Researcher: The target is the TRAP-T-associated universal stress protein TeaD, from Nitrobacteraceae.

Target sequence: MHRHILIPTDGSELSQNAIGYGMALAKSVNAKVTVLTVTAPFHTFAVEPGLVTDTPDQYVKRMAVLAAKYLNAAREAASAAGVVCETMHIEHDQPYQAIIETAAQKSCDLIVMASHGRRGISAVVLGSETVKVLTHSAIPVLVVRARHQGIFAPLATLT

Starting minibinder: NNHGKEKQVLSFRSEKVEAIVVSYNIIVALIIMIEILKWWAKKDGEDLSGSIKRLEARLMKELQ

Folding the sequences together gives this model.
């Protein structure tokens, strides 16, 4: 069976965990993966006068460098897992919308996301973009996290 | 049973893993959940064999 999994990433540790889970699942079902990173467009809403400010071109270049870093790491994870992977970078004001549109455009049949864990809090807090994806997606969404490692990491920081 | 556009939510929680699958198709949700739990059991060493067998039995029932 040929499947196509979409894995959004913002470069966070949580999204890196989602990449790990998604690649392992993709290998298990012989699926290919698209890893998507979404960056915000250049905004001029920051009204604080800075002596050094980005031009739109400088901002776009810096975002492209950051996206390439995240997507290169994803390609390395895919190679290590033996999974066929492509990567995409999209500028969009609403990441959930870019995620859903990319899933449709690429004919993906699963979205894999990680949930947020909060320091000292037992309840899992889903980010607003994750909730929006869960609400609006026409295809299945898997949300997964490891319970012990998340709790240990925040507690180790506090102790 | 056909509810039209109702999403199915399948969730699993153990000592070490928490997973949620949201889908319009329960068979697809079961397949995804079973596969991620099998992977997690191998990776982390948590014994999920009983839970996986129950999900597999549920899947076979849905396929009838």
């Amino acid at each position: 069976m040929h499947r196509h999994i979409l894995i959004p990433t913002d470069g966070s540790e949580l999204s890196q965990n989602a990449i790990g889970y998604g690649m392992a699942l993709a290998k298990s079902v012989n699926a290919k993966v698209t890893v998507l990173t979404v960056t915000a467009p250049f905004h001029t809403f920051a009204v604080e006068p800075g002596l050094v400010t980005d031009t739109p071109d400088q901002y776009v270049k810096r975002m492209a460098v950051l996206a390439a870093k995240y997507l290169n790491a994803a390609r390395e994870a895919a190679s290590a897992a033996g999974v066929v992977c492509e990567t995409m970078h999209i500028e969009h004001d609403q990441p959930y919308q870019a995620i859903i549109e990319t899933a449709a455009q690429k004919s993906c049949d699963l979205i894999v996301m990680a949930s947020h864990g909060r320091r000292g809090i037992s309840a899992v807090v889903l980010g607003s973009e994750t909730v929006k994806v869960l609400t609006h997606s026409a295809i299945p969404v898997l949300v997964v996290r490891a319970r012990h490692q998340g709790i240990f990491a925040p507690l180790a920081t506090l102790t | 049973n056909n509810h039209g556009k109702e999403k199915q939510v399948l969730s699993f929680r153990s000592e070490k893993v928490e997973a949620i699958v949201v889908s319009y198709n329960i068979i697809v949700a079961l397949i995804i959940m079973i596969e991620i739990l099998k992977w997690w059991a191998k990776k982390d060493g948590e014994d999920l064999s009983g839970s996986i067998k129950r999900l597999e039995a549920r899947l076979m029932k849905e396929l009838q």

Modeller: All the structures and effects discussed here are computed predictions, untested by experiment.

Researcher: The binder's I36, in its first helix, rests against the target's L142. What does I36F do?

Modeller: It is predicted to boost binding greatly and is carried forward. F36 keeps the contact with L142 and also reaches the target's V144. The larger aromatic ring probably covers this hydrophobic strand surface more fully.

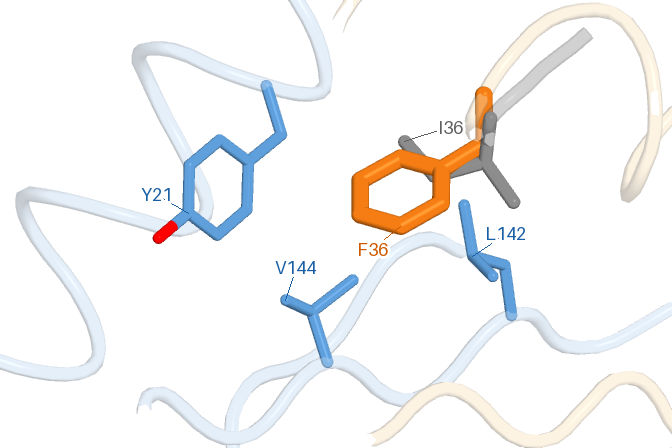
I36F beside target Y21, L142 and V144, with the old side chain gray, the new one orange and target residues blue. Only one of the repeated predictions is pictured each time, with dashes for its possible hydrogen bonds; only those that persist from model to model count as bonds in the text.

Researcher: One helical turn along, W40 touches the target's Y21. How does W40M fare?

Modeller: It ranks about the same, so W40 stays. Methionine also meets Y21, which suggests that this contact does not require an aromatic partner.

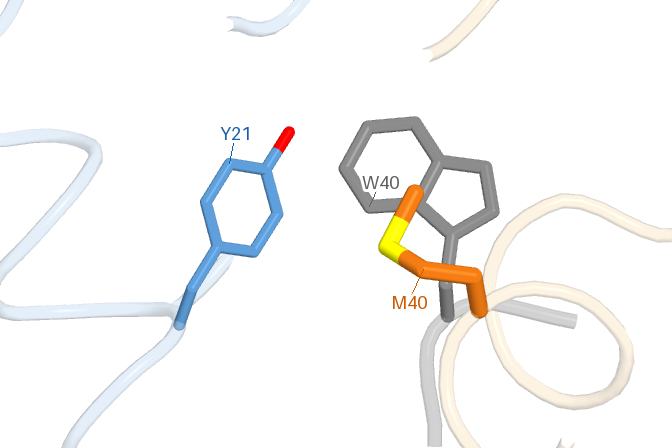
W40M next to target Y21.

Researcher: What about E18D, I32W and E35P together? E18, in the binder's second strand, has a backbone hydrogen bond and a salt bridge with target R145. I32 contacts target L110 and P140, while E35 only grazes target L25.

Modeller: This variant ranks higher and becomes the best design so far. D18 keeps the backbone bond but moves its salt bridge to target R147. W32 adds the target's R3, I5, L25, V29 and D109, and P35 lies against target L25 and V29. The binder's I20 also gains contact with target V143. Tryptophan's broad coverage may help, but the three mutations share the credit.

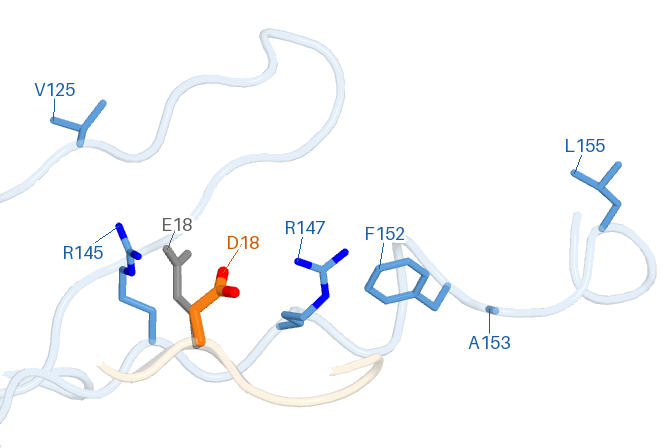
E18D with nearby target residues, including R145 and R147.

Researcher: W39, in the first helix, leans on the target's Y21 and A24. What happens with W39A?

Modeller: It is predicted to bind far worse and is dropped. A39 makes no consistent target contact, and the binder shifts. Its V17 gains target Y21, but K16 loses a backbone bond to target R147, while P35 and F36 lose target V29 and V144, respectively. In this particular sequence, the tryptophan seems to help seat the helix.

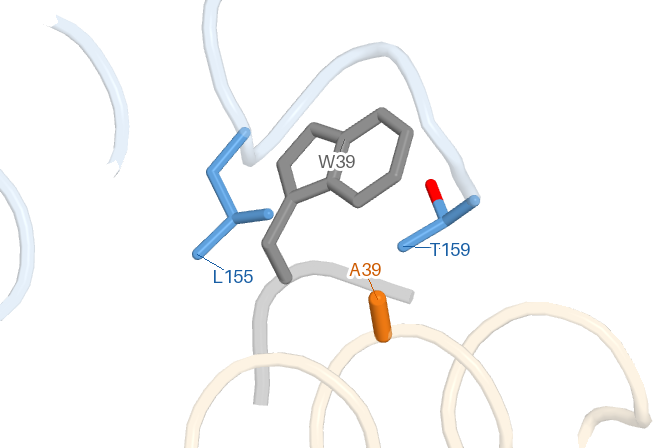
W39A, with the old binder overlaid on the new pose and target L155 and T159 drawn.

Researcher: Take K16Q, V17S and W32V. K16, in a loop, bonds backbone to backbone with target R147, V17 skims target V144, R145 and R147, and W32 covers the broad patch around target L110 and P140.

Modeller: The variant is far inferior by the score and is set aside. Q16 and S17 keep their predecessors' contacts, but V32 reaches only target L110 and L142, and the binder moves. The shrunken footprint at 32 is a plausible cause, though it is not isolated here.

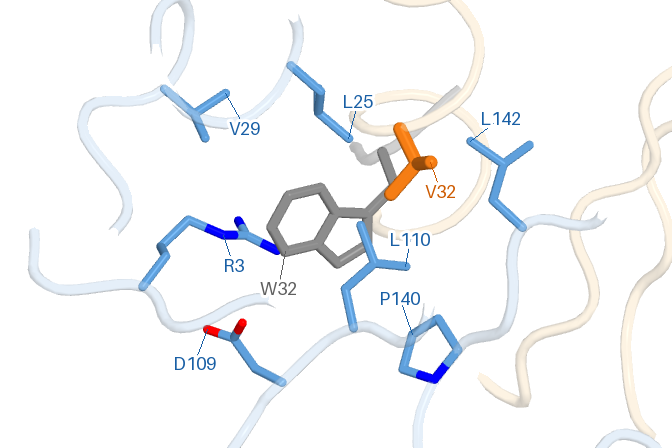
W32V among target R3, L25, V29, D109, L110, P140 and L142.

Researcher: P35 sits against the target's L25 and V29. Does restoring glutamate with P35E matter?

Modeller: The ranking is essentially unchanged, and P35 remains. E35 touches only V29, and the binder's I20 loses its side-chain contact with target V143. Such different residues performing alike suggests that position 35 contributes little.

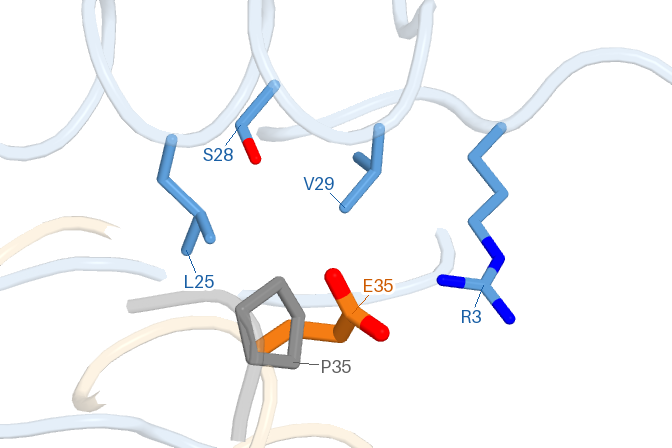
P35E near target R3, L25, S28 and V29.

Researcher: How about S14A, E15Y and D18Q? Loop residues S14 and E15 hydrogen-bond through their backbones to target R147. D18 forms a salt bridge with that arginine and pairs with the backbone of target R145.

Modeller: Together they are predicted to impair binding severely, so none is kept. The binder can no longer be placed reliably, leaving its new contacts unknown. Removing two negative charges near two target arginines could be responsible.

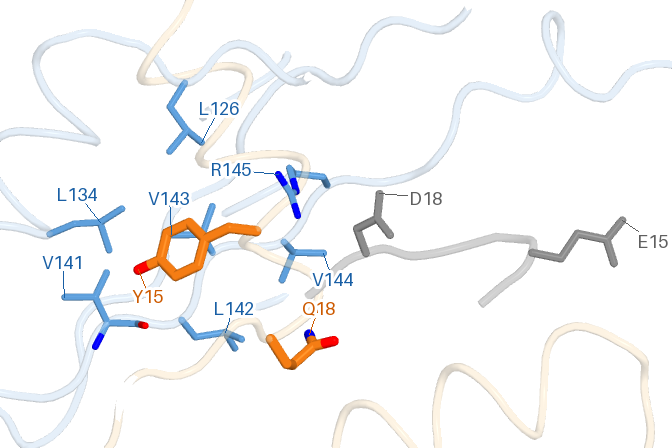
D18Q and E15Y overlaid on the earlier pose, with target L126, L134 and V141 through R145.

Researcher: And R13E, Y24D and F36Q? R13, in the first strand, lies near the similarly charged target R147. Y24, in a loop, touches target A138, and F36 now contacts target Y21, L142 and V144.

Modeller: That combination ranks far lower and is discarded. No dependable bound arrangement emerges. R13E might ease charge repulsion, but any benefit is perhaps outweighed by exchanging two aromatic rings for polar groups on largely hydrophobic surfaces.

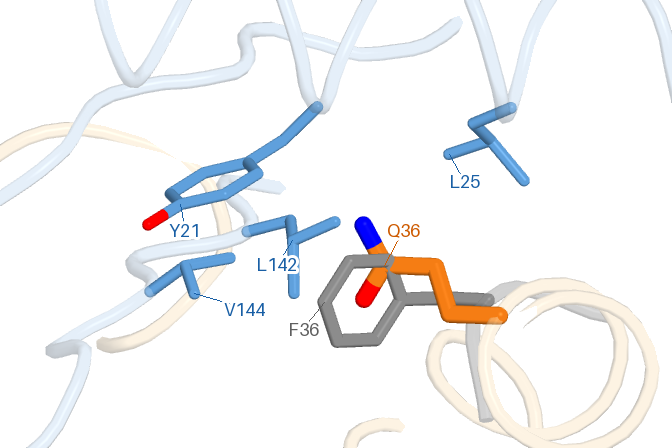
F36Q overlaid on the earlier pose, beside target Y21, L25, L142 and V144.

Researcher: Consider D18E, V21M and F36R. D18 engages target R145 and R147, while V21, in the second strand, shares target L142 with F36.

Modeller: Predicted binding is much worse, and the best design so far stands. The binder's position is uncertain. Burying a charged arginine against L142 and V144 would probably be costly, although the other mutations may contribute.

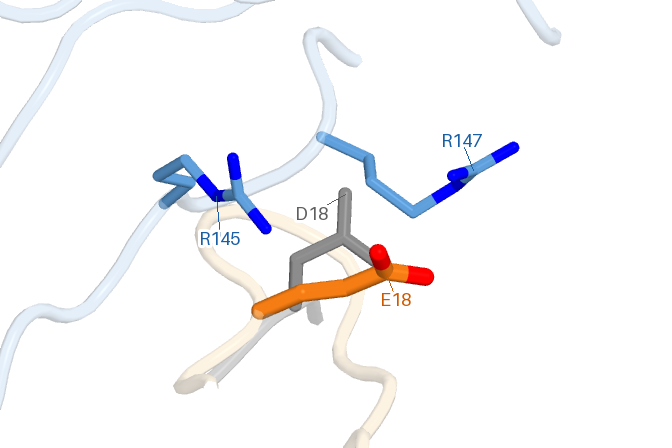
D18E superimposed on the earlier pose, near target R145 and R147.

Researcher: What does W32V do alone? The tryptophan spans the target's R3, I5, L25, V29, D109, L110 and P140.

Modeller: It is predicted to diminish binding sharply, so W32 stays. There is no trustworthy pose to inspect, but this mutation evidently suffices for a large loss without K16Q or V17S. Valine may be too short for this patch, and it is also a poor helix former.

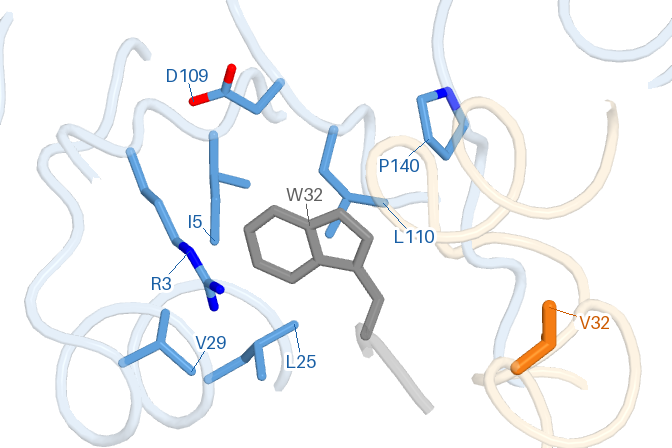
W32V overlaid on the earlier pose, among target R3, I5, L25, V29, D109, L110 and P140.

Researcher: I20, in the second strand, meets the target's V143 through both backbone bonding and its side chain. What about I20K?

Modeller: It ranks far lower and is not adopted. The model cannot settle on a placement. Lysine could make the same backbone bond, so the side chain is the likely problem: it brings charge beside a hydrophobic valine and favors strands less than isoleucine does.

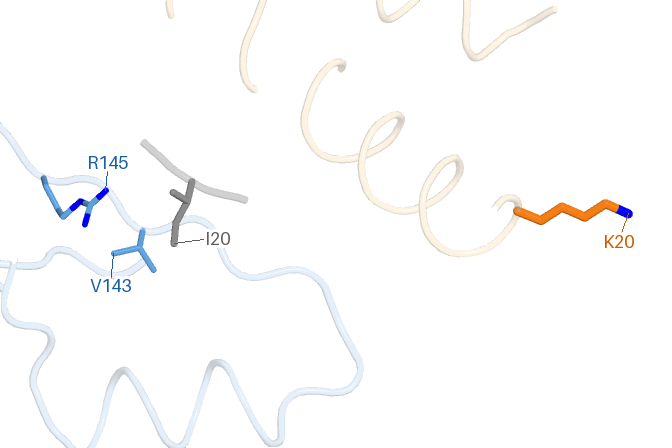
I20K superimposed on the earlier pose, beside target V143 and R145.

Researcher: How do S14W, V22L and W40I fare? S14 bonds to target R147. V22 pairs with the backbone of target V141 and touches target L134, and W40 lies against target Y21 and A146.

Modeller: By the score this variant is far inferior, and it is left behind. Without a reliable pose, the contacts cannot say which mutation is responsible.

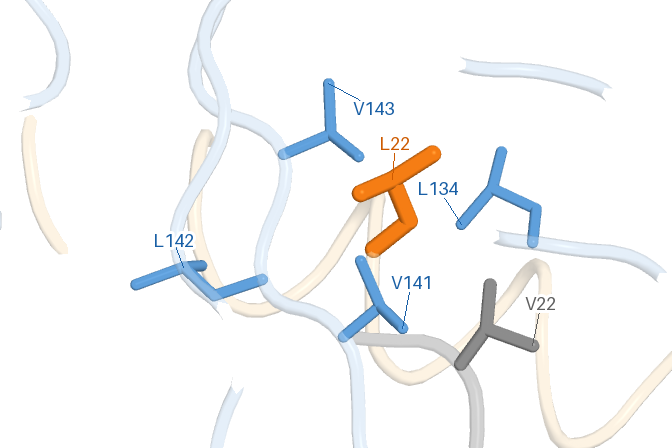
V22L overlaid on the earlier pose, with target L134, V141, L142 and V143.

Researcher: What about K7I, V22Y and I31F? K7 reaches from a loop to hydrogen-bond with the backbone of target L134, T135 and S137. V22 also touches L134, and I31, in the first helix, just brushes target R3.

Modeller: They are predicted to impair binding greatly and are not retained. Y22 keeps its contacts and adds target V143, and F31 rests on R3. However, I7 loses the hydrogen bonds, the binder shifts, and its I20 and Y24 lose packing against target V143 and A138. Lysine's amino group probably suits the backbone carbonyls at the end of that target helix, though the bulkier rings could also displace the binder.

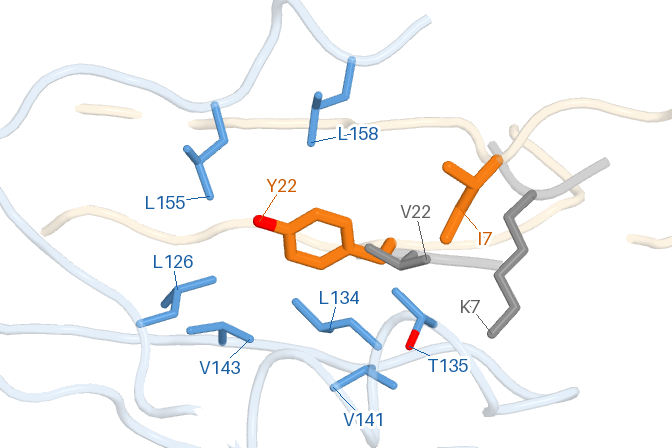
V22Y and K7I with target residues including L134, T135, V141 and V143.

Researcher: Suppose the mutations are K7R, D18I and A19T. K7 makes those same backbone contacts, D18 holds target R145 and R147, and A19 lightly touches target L142 and V143.

Modeller: The variant ranks much lower, so nothing carries over. Its binding geometry is unresolved. Isoleucine cannot replace the salt bridge at 18, which is one possible explanation among three simultaneous changes.

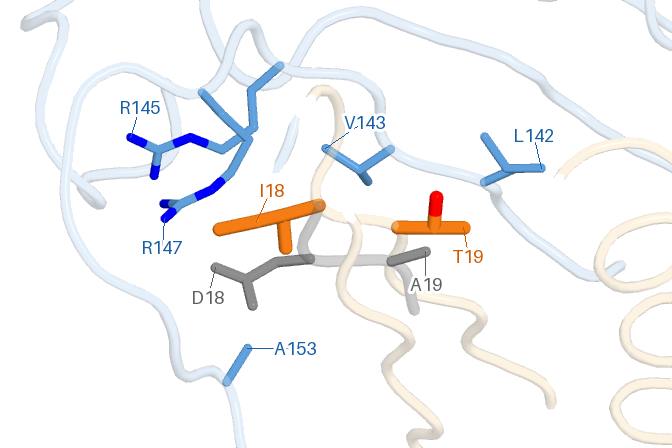
D18I and A19T near target L142, V143, R145 and R147.

Researcher: What happens with D18E, P35E, W39A and W40A? D18 bridges to target R147, and P35 touches target L25 and V29. W39 covers target Y21 and A24, and W40 meets target Y21 and A146.

Modeller: This variant is predicted to improve binding and becomes the best design so far. E18 forms a salt bridge with target R145 while lying against R147, and E35 touches V29. A39 contacts A24 and L25, and A40 contacts Y21. The binder's R13, V17 and K43 gain packing against target R147, Y21 and G20, respectively, although its E15, I20 and Y24 each lose a contact.

W39A alone ranks far lower, so its effect depends on the accompanying mutations. Perhaps shrinking both tryptophans lets the binder's helix settle closer to the target's, but no variant tests that pair separately.

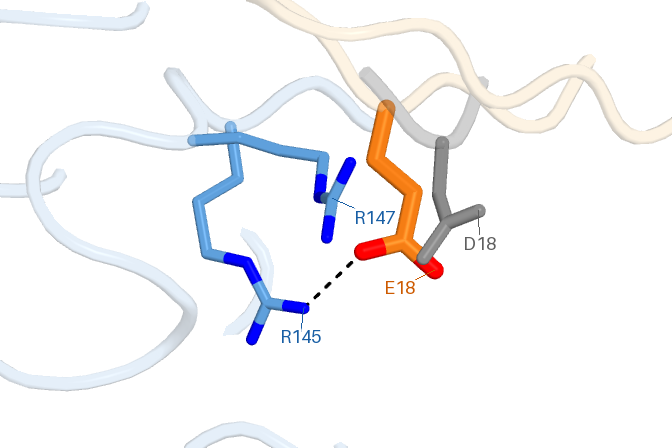
D18E beside target R145 and R147.

Researcher: And N1Q, W32I, K43F and L63K? N1 and L63, near the binder's ends, have no lasting target contact. W32 occupies its patch around target L110, and K43, in the first helix, lies along target G20, Y21 and A24.

Modeller: Predicted binding is about level, so the best design so far is unchanged. Q1 and K63 still make no consistent contact, and F43 meets the same residues as lysine. I32 touches target H2, L110 and P140, while the binder's V21 and V28 lose target L142 and P140. Isoleucine thus seems adequate at 32 in this setting, unless another mutation is compensating.

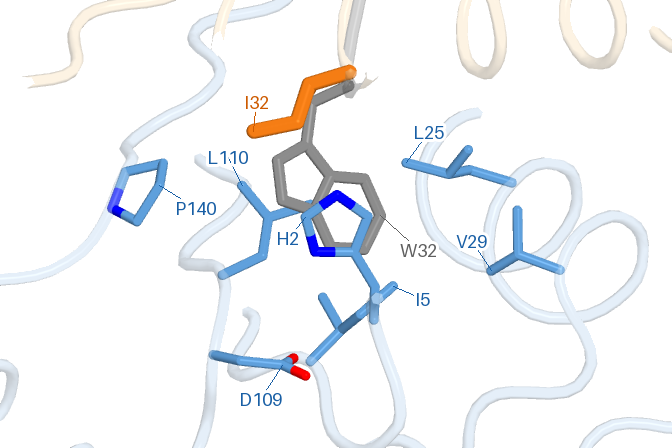
W32I among target H2, I5, L25, V29, D109, L110 and P140.

Researcher: How about R13L, I20L, V21E and F36S? R13 lies against target R147, I20 pairs with target V143, V21 touches target L142, and F36 covers target Y21, L142 and V144.

Modeller: The variant is predicted to bind far worse and is dropped. It has no dependable placement. A charge at 21 and a small polar residue at 36 would plausibly strip the hydrophobic cover from L142.

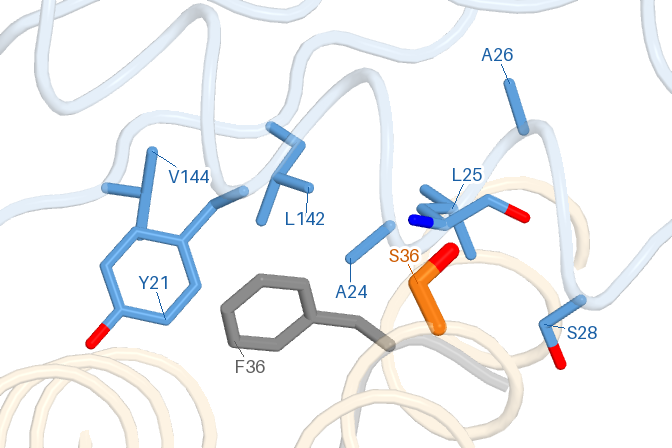
F36S overlaid on the earlier pose, with target residues including Y21, L25, L142 and V144.

Researcher: What do E18A, K43T and D44M do? E18 has its salt bridge to target R145, K43 lines target G20, Y21 and A24, and D44 both touches and hydrogen-bonds to that tyrosine.

Modeller: They rank far lower together and are not kept. The pose is too uncertain to read. Losing both the salt bridge and the hydrogen bond could explain the drop, as could shortening the side chain at 43.

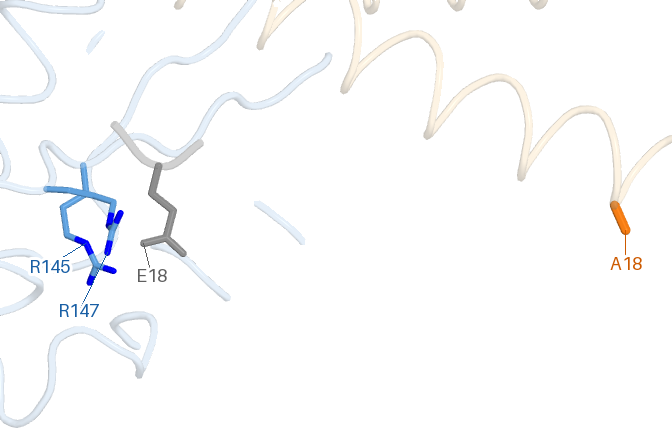
E18A superimposed on the earlier pose, near target R145 and R147.

Researcher: Which design is best overall?

Modeller: The one carrying I32W, I36F, W39A and W40A, with positions 18 and 35 back at glutamate. It ranks far higher than the start, and its interface is predicted with confidence.

Final sequence: NNHGKEKQVLSFRSEKVEAIVVSYNIIVALIWMIEFLKAAAKKDGEDLSGSIKRLEARLMKELQ

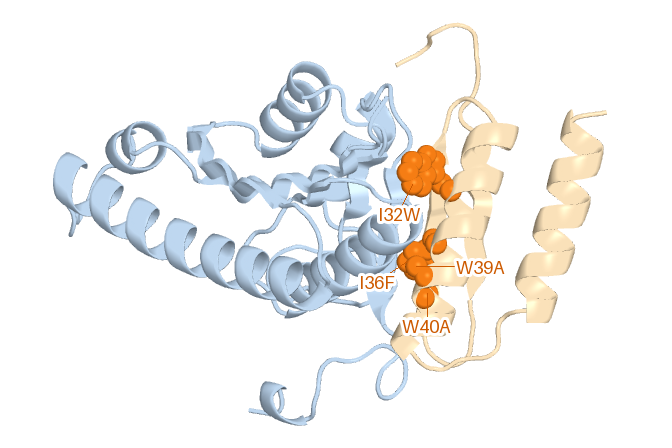
The whole final complex, with the target pale blue, the binder pale orange and side chains that differ from the start as orange spheres.

Researcher: What does this target want from a binder?

Modeller: The predictions favor a binder strand whose positions 18, 20 and 22 pair with the backbone of target R145, V143 and V141. An acidic residue at 18 suits the nearby arginines, while I20, V21 and V22 suit the hydrophobic surface. The best design also keeps K7 against the target backbone around L134, and D44 bonded to target Y21, though neither is tested alone.

On the binder's helix, they favor phenylalanine at 36, over target L142 and V144, and a sizeable hydrophobic residue at 32, over target L110 and P140. Tryptophan serves there, as does isoleucine in one combination. Positions 35 and 40 are more tolerant, and alanines at 39 and 40 are favored as part of a combined change.

The clearest things to avoid are lysine at 20, valine at 32 and shrinking W39 on its own. Variants with a polar or charged residue at 36, or without the acid at 18, also consistently rank far lower, though always alongside other mutations.